# An antibody Fv against a bacterial Knr4/Smi1-like domain-containing protein

A phenylalanine on a helix is the landmark of this site on a bacterial Knr4/Smi1-like domain-containing protein. It shares the surface with aliphatic side chains, a loop tryptophan and several acidic residues.

Target sequence: MIIQNEFNLYPSNMLPERFCYPEKYVRISNDTSLIPYIQPHNFHWWFENYGTEGAEVAYIFRNSILPDLNLIPFASNGEWEAYFDGNDVTGNSRVIVINLDNIENHEFFNSFEDWLELAIKDTW

Starting Fv: VH: QVQLQQSGPRLVRPSQTLSLTCAISGDSVNSAVAAWSWIRQSPSRGLEWLGRTYYFNEWINDYAVSVKSRITVNPDTSRNQFTLQLNSVTPEDTALYYCARNNLLNSPRYFKYWGQGTLVTVSS VL: QSALTQPASVSGSPGQSITISCTGTSSDNVNIDYVTWYQQHPDKAPKVLLYYKGRRASGVSSRFSGSKSGNTASLTISGLQAEDQADYHCSSLLSFSTWVFGGGTKLTVL

Co-folded model of the target and the binder:
Amino acid sequence: MIIQNEFNLYPSNMLPERFCYPEKYVRISNDTSLIPYIQPHNFHWWFENYGTEGAEVAYIFRNSILPDLNLIPFASNGEWEAYFDGNDVTGNSRVIVINLDNIENHEFFNSFEDWLELAIKDTW
Amino acid sequence: QVQLQQSGPRLVRPSQTLSLTCAISGDSVNSAVAAWSWIRQSPSRGLEWLGRTYYFNEWINDYAVSVKSRITVNPDTSRNQFTLQLNSVTPEDTALYYCARNNLLNSPRYFKYWGQGTLVTVSS
Amino acid sequence: QSALTQPASVSGSPGQSITISCTGTSSDNVNIDYVTWYQQHPDKAPKVLLYYKGRRASGVSSRFSGSKSGNTASLTISGLQAEDQADYHCSSLLSFSTWVFGGGTKLTVL
């Protein structure tokens, strides 16, 4: 199985003016080994990697579901996509997870860390 | 659960137009997260993606280069279906035709939902 | 011809492992990371086995695994079973909005 070691963030000119990525997400983007126990348990989320076609498509369609939140896609797992709330200017944005096969099925998390805790457990 | 049900004639004469219909249940043809494709299969060419339709601010079509001059894929929101029209058919268009759904967001990565298939024969 | 090349057929005995290759064969922009593998039994629509970078679709046995080397993606079936006898197709993106399929591989279980 291929493991994602690093990924590129969307550049600042593609982000809402006052939005900042969570600090832990930025650190992970340079070294995904910072996610505990990822190797033996098959961390099932793939982080969007700017410069790939996948990240381009996710960005283009980012507001098709919850346009008021100015969504910023950051990870995918099958039919599930995780987004930052681009209107959250605290520096540790809440996270929205959406089922792309059933868009009424979505969940909110208070922070990237709260999402990551469940993502490590593979609860999706 | 998304289900796709195909209908249409099974015999078409050369130079005529092949027309097939795909009815959708468990989802909407104008879904913000779905695109609706036609794929065909023949012994000589295997599986061949033909084109798709989807809604993003307006109805958008993408077509394979090999059929771009002859194909139209149209949505019908009132009947929750989409259609294939392939003009000026020849015996080389004889194939098993499938409709299929792919996820529009987070890159169109695979076709999870397929219709039952319709074998169309083009002959005198 | 397709921008993706598969062997026409492969065979194996129950309990063996077999590998099916899918190789980009043209100057087209085939992204091998987006290779998707489908299993197709007679008179049935294709069913997704593996997608993006060899991830297994929900409900697919761990006997199915994917790998890549250079411009070739591979599907490996371990512990071969009679039910694995089917056609196997690979596909990938030519662009974010268009697809190509390989020619397909018939797997025979002896």
């Amino acid at each position: 199985m291929i493991i994602q070691n690093e990924f590129n963030l969307y550049p600042s000119n593609m982000l809402p003016e006052r939005f900042c990525y969570p600090e832990k997400y930025v650190r992970i983007s340079n070294d995904t080994s910072l996610i505990p126990y990822i190797q033996p348990h098959n961390f099932h989320w793939w982080f969007e990697n700017y410069g790939t076609e996948g990240a381009e498509v996710a960005y283009i369609f980012r507001n098709s579901i919850l346009p008021d939140l100015n969504l910023i896609p950051f990870a995918s797992n099958g039919e599930w996509e995780a987004y930052f709330d681009g209107n959250d200017v605290t520096g540790n944005s809440r996270v929205i997870v959406i089922n792309l096969d059933n868009i009424e099925n979505h969940e909110f998390f208070n922070s990237f860390e709260d999402w990551l805790e469940l993502a490590i457990k593979d609860t999706w | 659960q998304v289900q796709l049900q195909q209908s249409g004639p099974r015999l078409v004469r050369p130079s005529q137009t092949l027309s097939l219909t795909c009815a959708i249940s468990g989802d909407s043809v104008n879904s913000a997260v779905a695109a609706w494709s036609w794929i065909r299969q023949s012994p000589s060419r295997g599986l061949e993606w033909l084109g798709r339709t989807y809604y993003f601010n307006e109805w958008i079509n993408d077509y394979a280069v090999s059929v771009k001059s002859r194909i139209t894929v149209n949505p019908d929101t009132s009947r929750n279906q989409f259609t294939l029209q392939l003009n000026s058919v020849t015996p080389e268009d004889t194939a098993l035709y499938y409709c299929a759904r792919n996820n529009l967001l987070n890159s169109p990565r695979y076709f999870k939902y397929w219709g039952q298939g319709t074998l169309v024969t083009v002959s005198s | 011809q397709s921008a993706l090349t598969q062997p026409a057929s492969v065979s194996g005995s129950p309990g063996q492992s077999i590998t099916i290759s899918c190789t980009g064969t043209s100057s087209d922009n085939v992204n091998i990371d987006y290779v998707t593998w489908y299993q197709q039994h007679p008179d049935k629509a294709p069913k997704v086995l593996l997608y993006y970078k060899g991830r297994r679709a929900s409900g697919v046995s761990s006997r199915f695994s994917g790998s890549k080397s250079g411009n070739t993606a591979s599907l490996t079936i371990s512990g071969l079973q009679a039910e694995d006898q089917a056609d196997y197709h690979c596909s990938s993106l030519l662009s974010f909005s268009t697809w190509v399929f390989g020619g397909g591989t018939k797997l025979t279980v002896l």

Numbering runs sequentially along each chain and follows no antibody scheme. All structures and binding effects are computed, not measured.

The phenylalanine is target F61, initially contacted by heavy-chain Y54, F56, L104 and L105. The tryptophan, target W46, meets the light chain's CDR-L2. Each step modifies the running best and is compared with it.

## Step 1: Heavy-chain L104A and light-chain S95I/F96M

What these changes do to predicted binding is weaken it. In the starting Fv, heavy-chain L104 rests against target F61. Light-chain S95 grazes target E53, while light-chain F96 contacts target E53 and V57 and hydrogen-bonds to E53 through its backbone.

The variant cannot be placed reliably, so its contacts are unknown. Alanine plausibly covers less of F61, but no single change can be blamed. The starting Fv remains the running best.

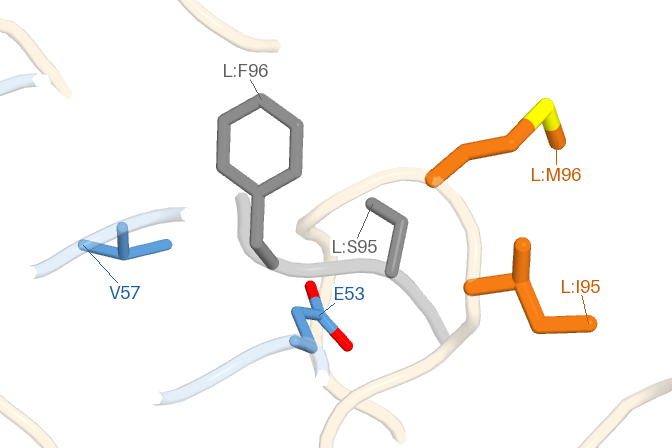
Light-chain S95I/F96M overlaid on the earlier pose near target E53 and V57, with old side chains gray, new ones orange and target residues blue. Throughout, dashed lines are the polar contacts of just the one model drawn; the text goes by what most predictions agree on, which may be fewer bonds.

## Step 2: Heavy-chain V33W/L104E

The short version for V33W/L104E: worse binding is predicted. Heavy-chain V33 nestles among target I65, L100 and I103, and heavy-chain L104 meets target F61. No dependable pose emerges for the variant. Tryptophan may crowd the first patch, and glutamate would bring a charge to the second. Neither change is kept.

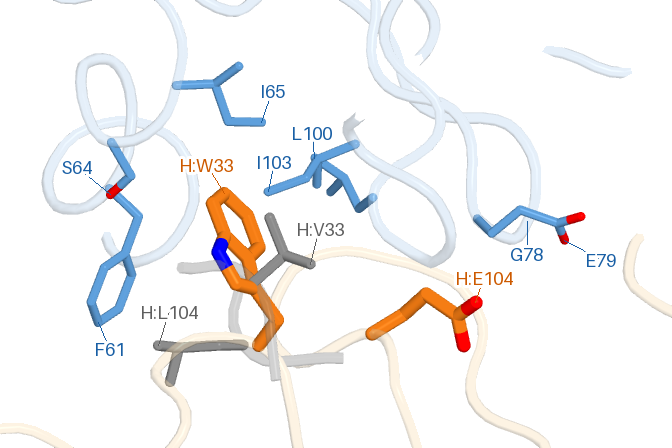
Heavy-chain V33W/L104E with target F61, I65, L100 and I103.

## Step 3: Heavy-chain Y54R/N106Y

Predicted affinity for Y54R/N106Y is compromised. Beforehand, heavy-chain Y54 lies against target F61 and heavy-chain N106 hydrogen-bonds to target E81. The new arrangement is uncertain, but trading an aromatic ring for a charge, or a compact amide for a bulky ring, could spoil the fit. The running best stands.

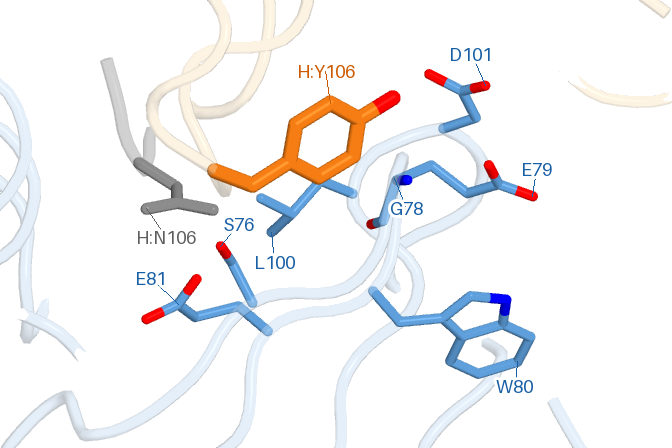
Heavy-chain N106Y overlaid on the earlier pose, near target S76, G78, E81 and L100.

## Step 4: Light-chain Y51M

With Y51M, the modelled complex seems more tightly bound. This framework tyrosine only brushes target G78, whereas methionine settles against it. A flexible side chain may adapt more readily, in this design, to the backbone that glycine leaves exposed.

Shifts elsewhere could also contribute. Heavy-chain L105 reaches target S64, and light-chain Y34 adds a hydrogen bond to target T52 and packing against G54, although light-chain F96 loses its packing with target E53. Y51M is carried forward.

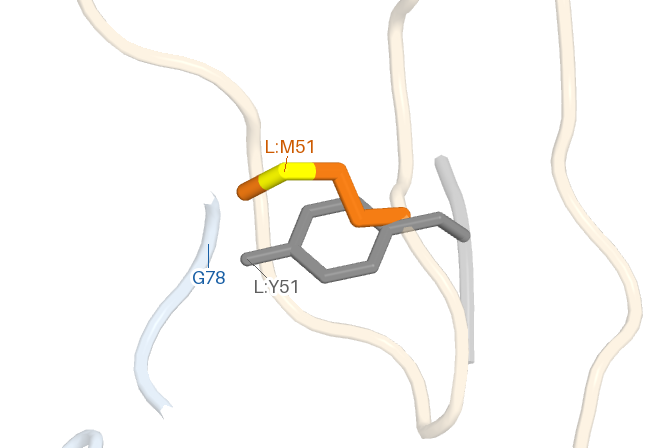
Light-chain Y51M beside target G78.

## Step 5: Light-chain Y34S

Y34S leaves predicted binding about as it is. The tyrosine hydrogen-bonds to target T52 and the backbone of G54, and also leans on that glycine. Serine holds no lasting contact, and light-chain F96 loses its links to target E53 and I60.

These interactions apparently add little, perhaps because water satisfies the polar groups equally well. The running best keeps Y34.

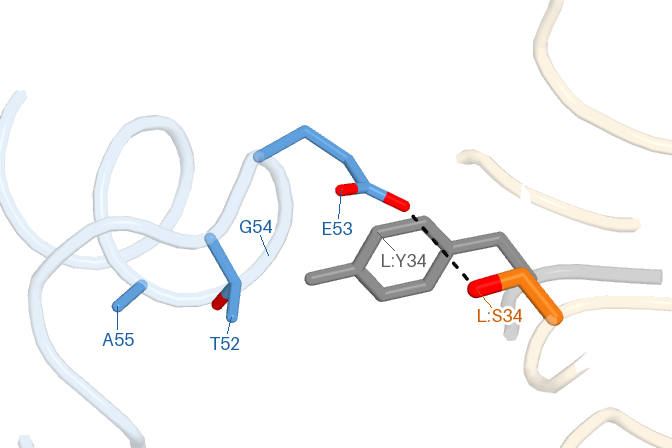
Light-chain Y34S with target T52, E53, G54 and A55.

## Step 6: Heavy-chain A32Y/F56L/R109L

In short, A32Y/F56L/R109L is predicted to bind far worse. In the running best, heavy-chain A32 sits against target S64, heavy-chain F56 contacts target F61, and heavy-chain R109 skims target G54.

The variant has no trustworthy pose. Crowding at S64, reduced aromatic contact with F61 and loss of a positive charge near an acidic surface are all possible causes. The changes are dropped.

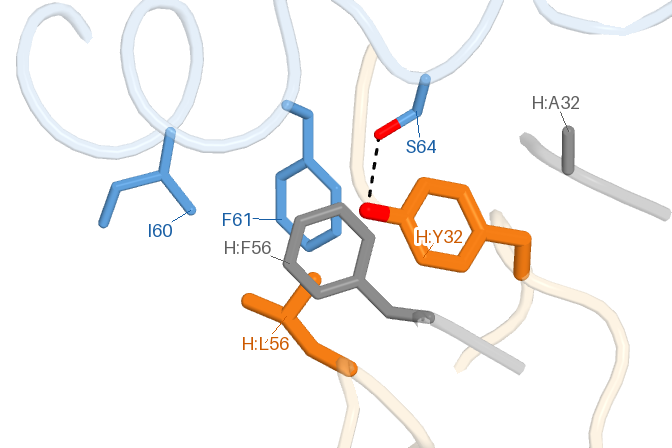
Heavy-chain A32Y/F56L with target I60, F61 and S64.

## Step 7: Heavy-chain P108G

Computed affinity for P108G is improved. The proline touches target V57, but glycine has no persistent partner, and heavy-chain L105 also leaves target S64. The contacts therefore do not explain the gain. Removing the proline ring may let CDR-H3 adopt a more comfortable backbone conformation. P108G joins the running best.

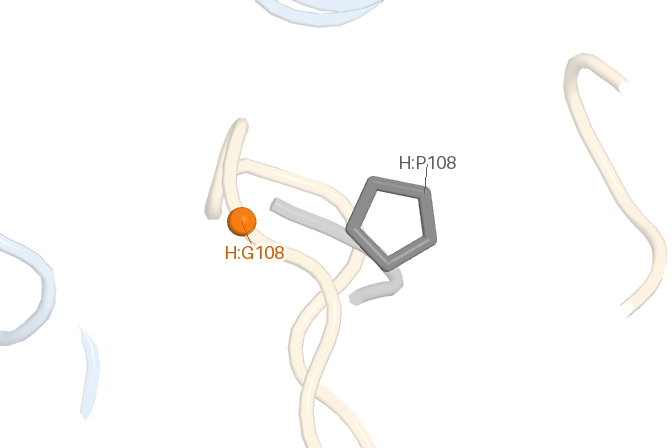
Heavy-chain P108G, with the old binder overlaid on the new pose and no target residue near enough to draw.

## Step 8: Heavy-chain L105F/N106G

With L105F/N106G, the modelled complex seems far more tightly bound. Heavy-chain L105 contacts target F61, I65 and L100. Phenylalanine keeps F61 and L100, gives up I65 and adds V57 and E81, spanning helix, strand and loop.

Heavy-chain N106 by now hydrogen-bonds to the backbone of target G78 and touches L100, whereas glycine merely brushes target S76 and E81. Heavy-chain G108 gains a backbone-to-backbone hydrogen bond with G78. The broad ring may fill the site better while its small neighbor lets the loop settle, though their contributions cannot be separated. Both changes are kept.

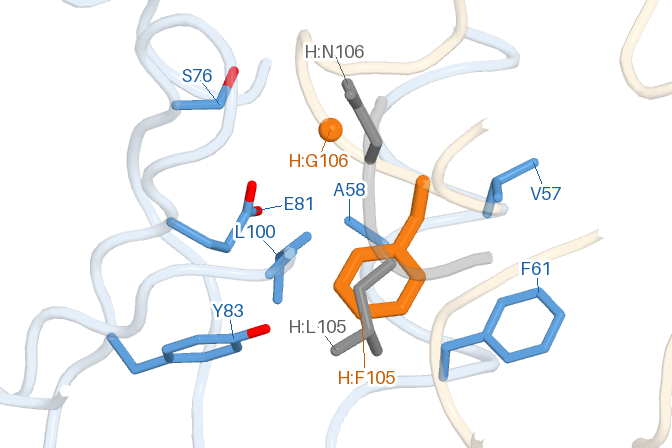
Heavy-chain L105F/N106G among target V57, F61, S76, E81 and L100.

## Step 9: Heavy-chain N103F/G106Y

What N103F/G106Y does to predicted binding is weaken it greatly. Heavy-chain N103 contacts target L100 and hydrogen-bonds to D101. Phenylalanine touches both, plus target E79, but cannot make that bond. Tyrosine at heavy-chain 106 meets target W46 and G54 instead of S76 and E81.

Some contacts form elsewhere, but heavy-chain A32 parts from target S64, and heavy-chain V33 from target I65 and I103. This suggests that the added bulk displaces CDR-H1. Neither change is retained.

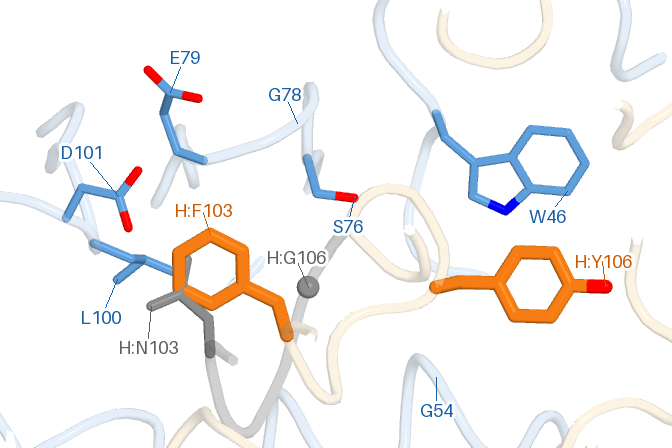
Heavy-chain N103F/G106Y with target W46, G54, E79, L100 and D101.

## Step 10: Heavy-chain N103L and light-chain M51Y/R55M

Predicted affinity for this combination is improved. Leucine at heavy-chain 103 gives up the hydrogen bond to target D101 and lies against E79 and L100. Light-chain 51 returns to tyrosine, which now contacts target G78 as methionine does.

Light-chain R55 has hydrogen bonds to target H44, N77 and the W124 backbone, plus a salt bridge to D122. Methionine sheds these, keeps the packing against H44 and adds W46. Elsewhere, heavy-chain A32 gains a backbone hydrogen bond to target S64, and light-chain K68 leaves target I2.

Nonpolar contact may pay better here than polar bonds that require stripping away water, but no change is tested alone. All three are carried forward.

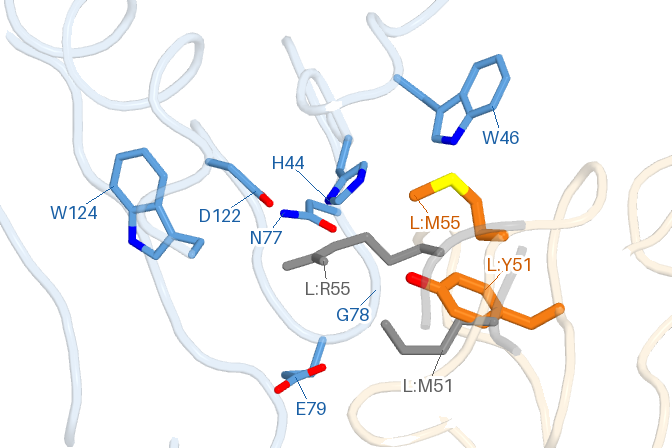
Light-chain M51Y/R55M with target H44, W46, N77, G78, D122 and W124.

## Step 11: Heavy-chain R101H

With R101H, the modelled complex seems about as tightly bound. Arginine forms a salt bridge with target D101 and a hydrogen bond to the L100 backbone, while the shorter histidine scarcely reaches D101. Heavy-chain Y113 also stops packing against that aspartate, and heavy-chain A32 loses its bond to target S64. The contacts do not explain why so little follows from these losses. The arginine stays.

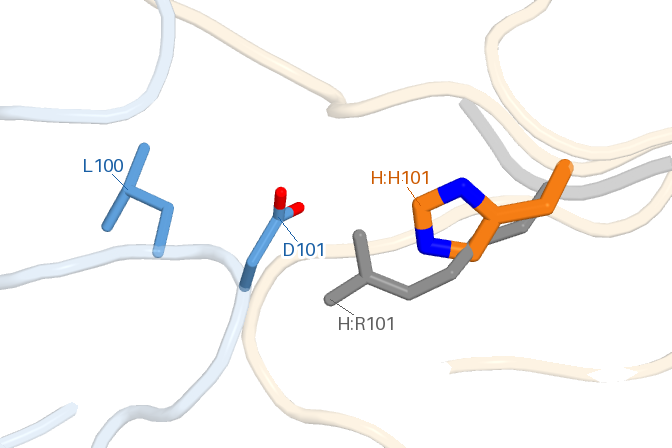
Heavy-chain R101H beside target L100 and D101.

## Step 12: Light-chain F96Y

F96Y leaves computed binding essentially as it is. Phenylalanine lies against target V57 and F61. Tyrosine keeps V57 and exchanges F61 for E53 and E56, hydrogen-bonding to the latter, while heavy-chain A32 loses its bond to target S64. Gains and losses plausibly cancel, and the running best keeps phenylalanine.

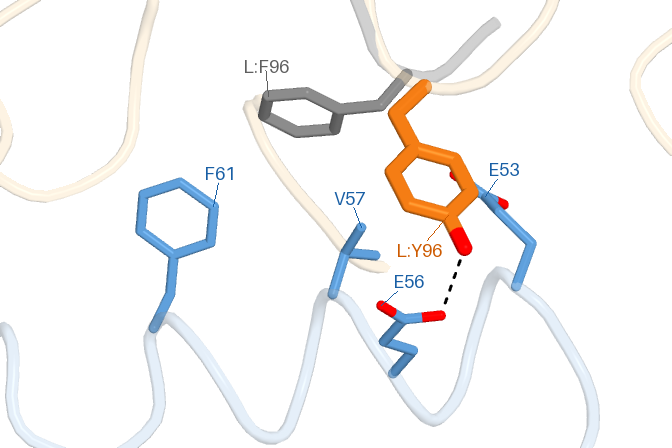
Light-chain F96Y with target E53, E56, V57 and F61.

## Step 13: Heavy-chain K112R

The short version for K112R: little or no change in predicted binding. Lysine and arginine both form salt bridges with target E79 and D101, which suggests that this acidic pair accepts either shape of positive side chain. Lysine is retained.

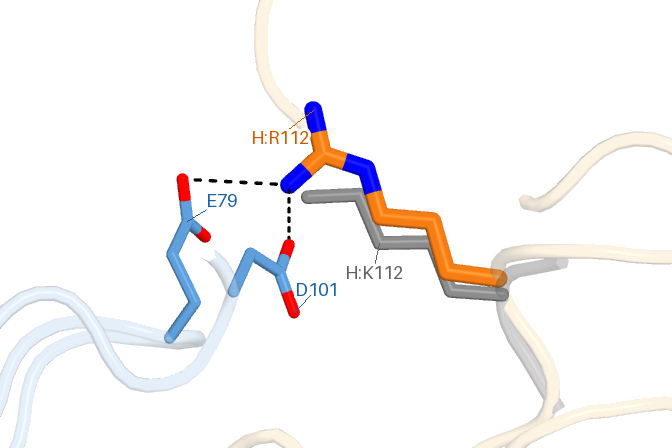
Heavy-chain K112R with target E79 and D101.

## Step 14: Heavy-chain F105L/S107I/R109Q

Predicted affinity for F105L/S107I/R109Q is severely compromised. Leucine at heavy-chain 105 retains target F61, E81 and L100 but misses V57. Heavy-chain S107 uses its hydroxyl to bond with target S76 and the G78 backbone. Isoleucine keeps only the backbone bond to S76, while packing against it and target W46. Glutamine at heavy-chain 109 loses the arginine's salt bridge to target E53.

Heavy-chain A32 and G108 also lose their backbone bonds, and light-chain F96 slides from target F61 toward E53 and G54. The penalty may reflect lost packing, hydrogen bonding and charge pairing together. The running best is unchanged.

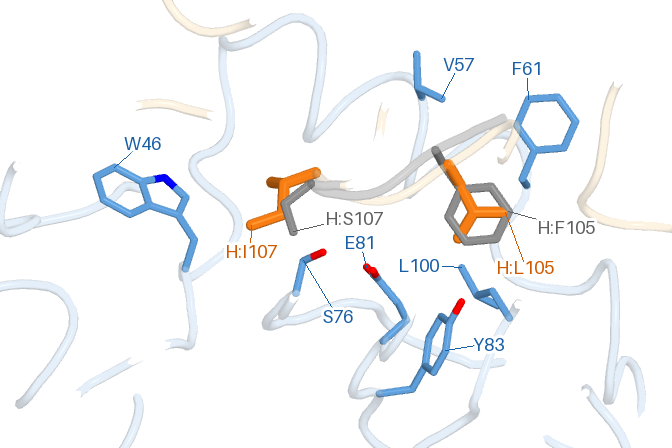
Heavy-chain F105L/S107I with target W46, V57, F61, S76, E81 and L100.

## Step 15: Light-chain Y52N

With Y52N, the modelled complex seems more loosely bound. Tyrosine rests against target W46, whereas asparagine finds no stable partner, and light-chain M55 loses W46 too. A new hydrogen bond from light-chain Y51 to the backbone of target G78 apparently cannot make up for uncovering the indole ring. The change is not kept.

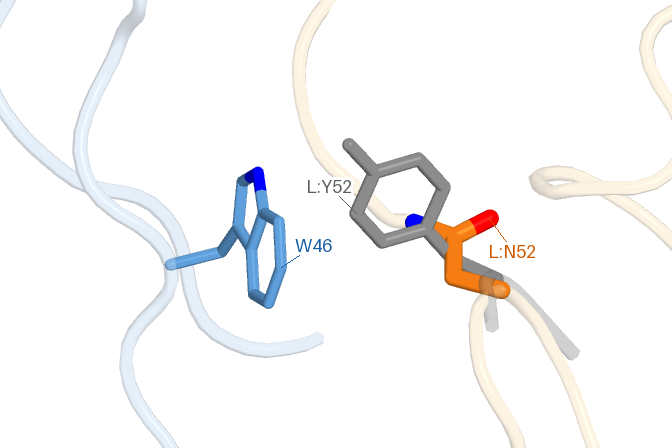
Light-chain Y52N beside target W46.

## What the target wants from a binder

The best design overall comes from step 10 and is predicted to bind far better than the start. It carries heavy-chain N103L/L105F/N106G/P108G and light-chain R55M.

Final Fv: VH: QVQLQQSGPRLVRPSQTLSLTCAISGDSVNSAVAAWSWIRQSPSRGLEWLGRTYYFNEWINDYAVSVKSRITVNPDTSRNQFTLQLNSVTPEDTALYYCARNLLFGSGRYFKYWGQGTLVTVSS VL: QSALTQPASVSGSPGQSITISCTGTSSDNVNIDYVTWYQQHPDKAPKVLLYYKGMRASGVSSRFSGSKSGNTASLTISGLQAEDQADYHCSSLLSFSTWVFGGGTKLTVL

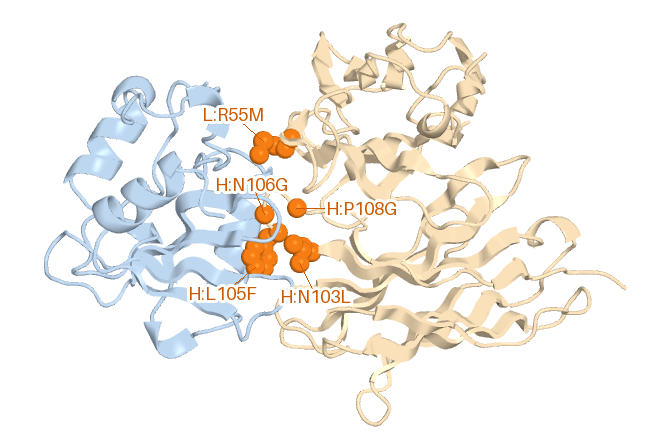
The whole final complex, with the target pale blue, the binder pale orange and side chains that differ from the start as orange spheres.

The predictions favor a nonpolar enclosure for target F61, built from heavy-chain Y54, F56, L104 and F105 with light-chain F96, where tyrosine is also tolerated. Beside it, they favor medium-sized aliphatic residues at heavy-chain 33 and 103 against target L100. Target W46 is best served by an aromatic ring at light-chain 52, accompanied by methionine at 55.

In CDR-H3, the favored pattern is glycine, serine, glycine at 106 to 108, which hydrogen-bonds to target S76 and G78. Positive residues at heavy-chain 101, 109 and 112 complement target E53, E79 and D101, although the salt bridge from heavy-chain 101 appears dispensable.

The predictions disfavor removing the ring at light-chain 52. On the less certain evidence of combined changes, they also disfavor large aromatics at heavy-chain 32, 33, 103 and 106, smaller or charged side chains around target F61, and loss of the hydroxyl at heavy-chain 107 or the charge at 109.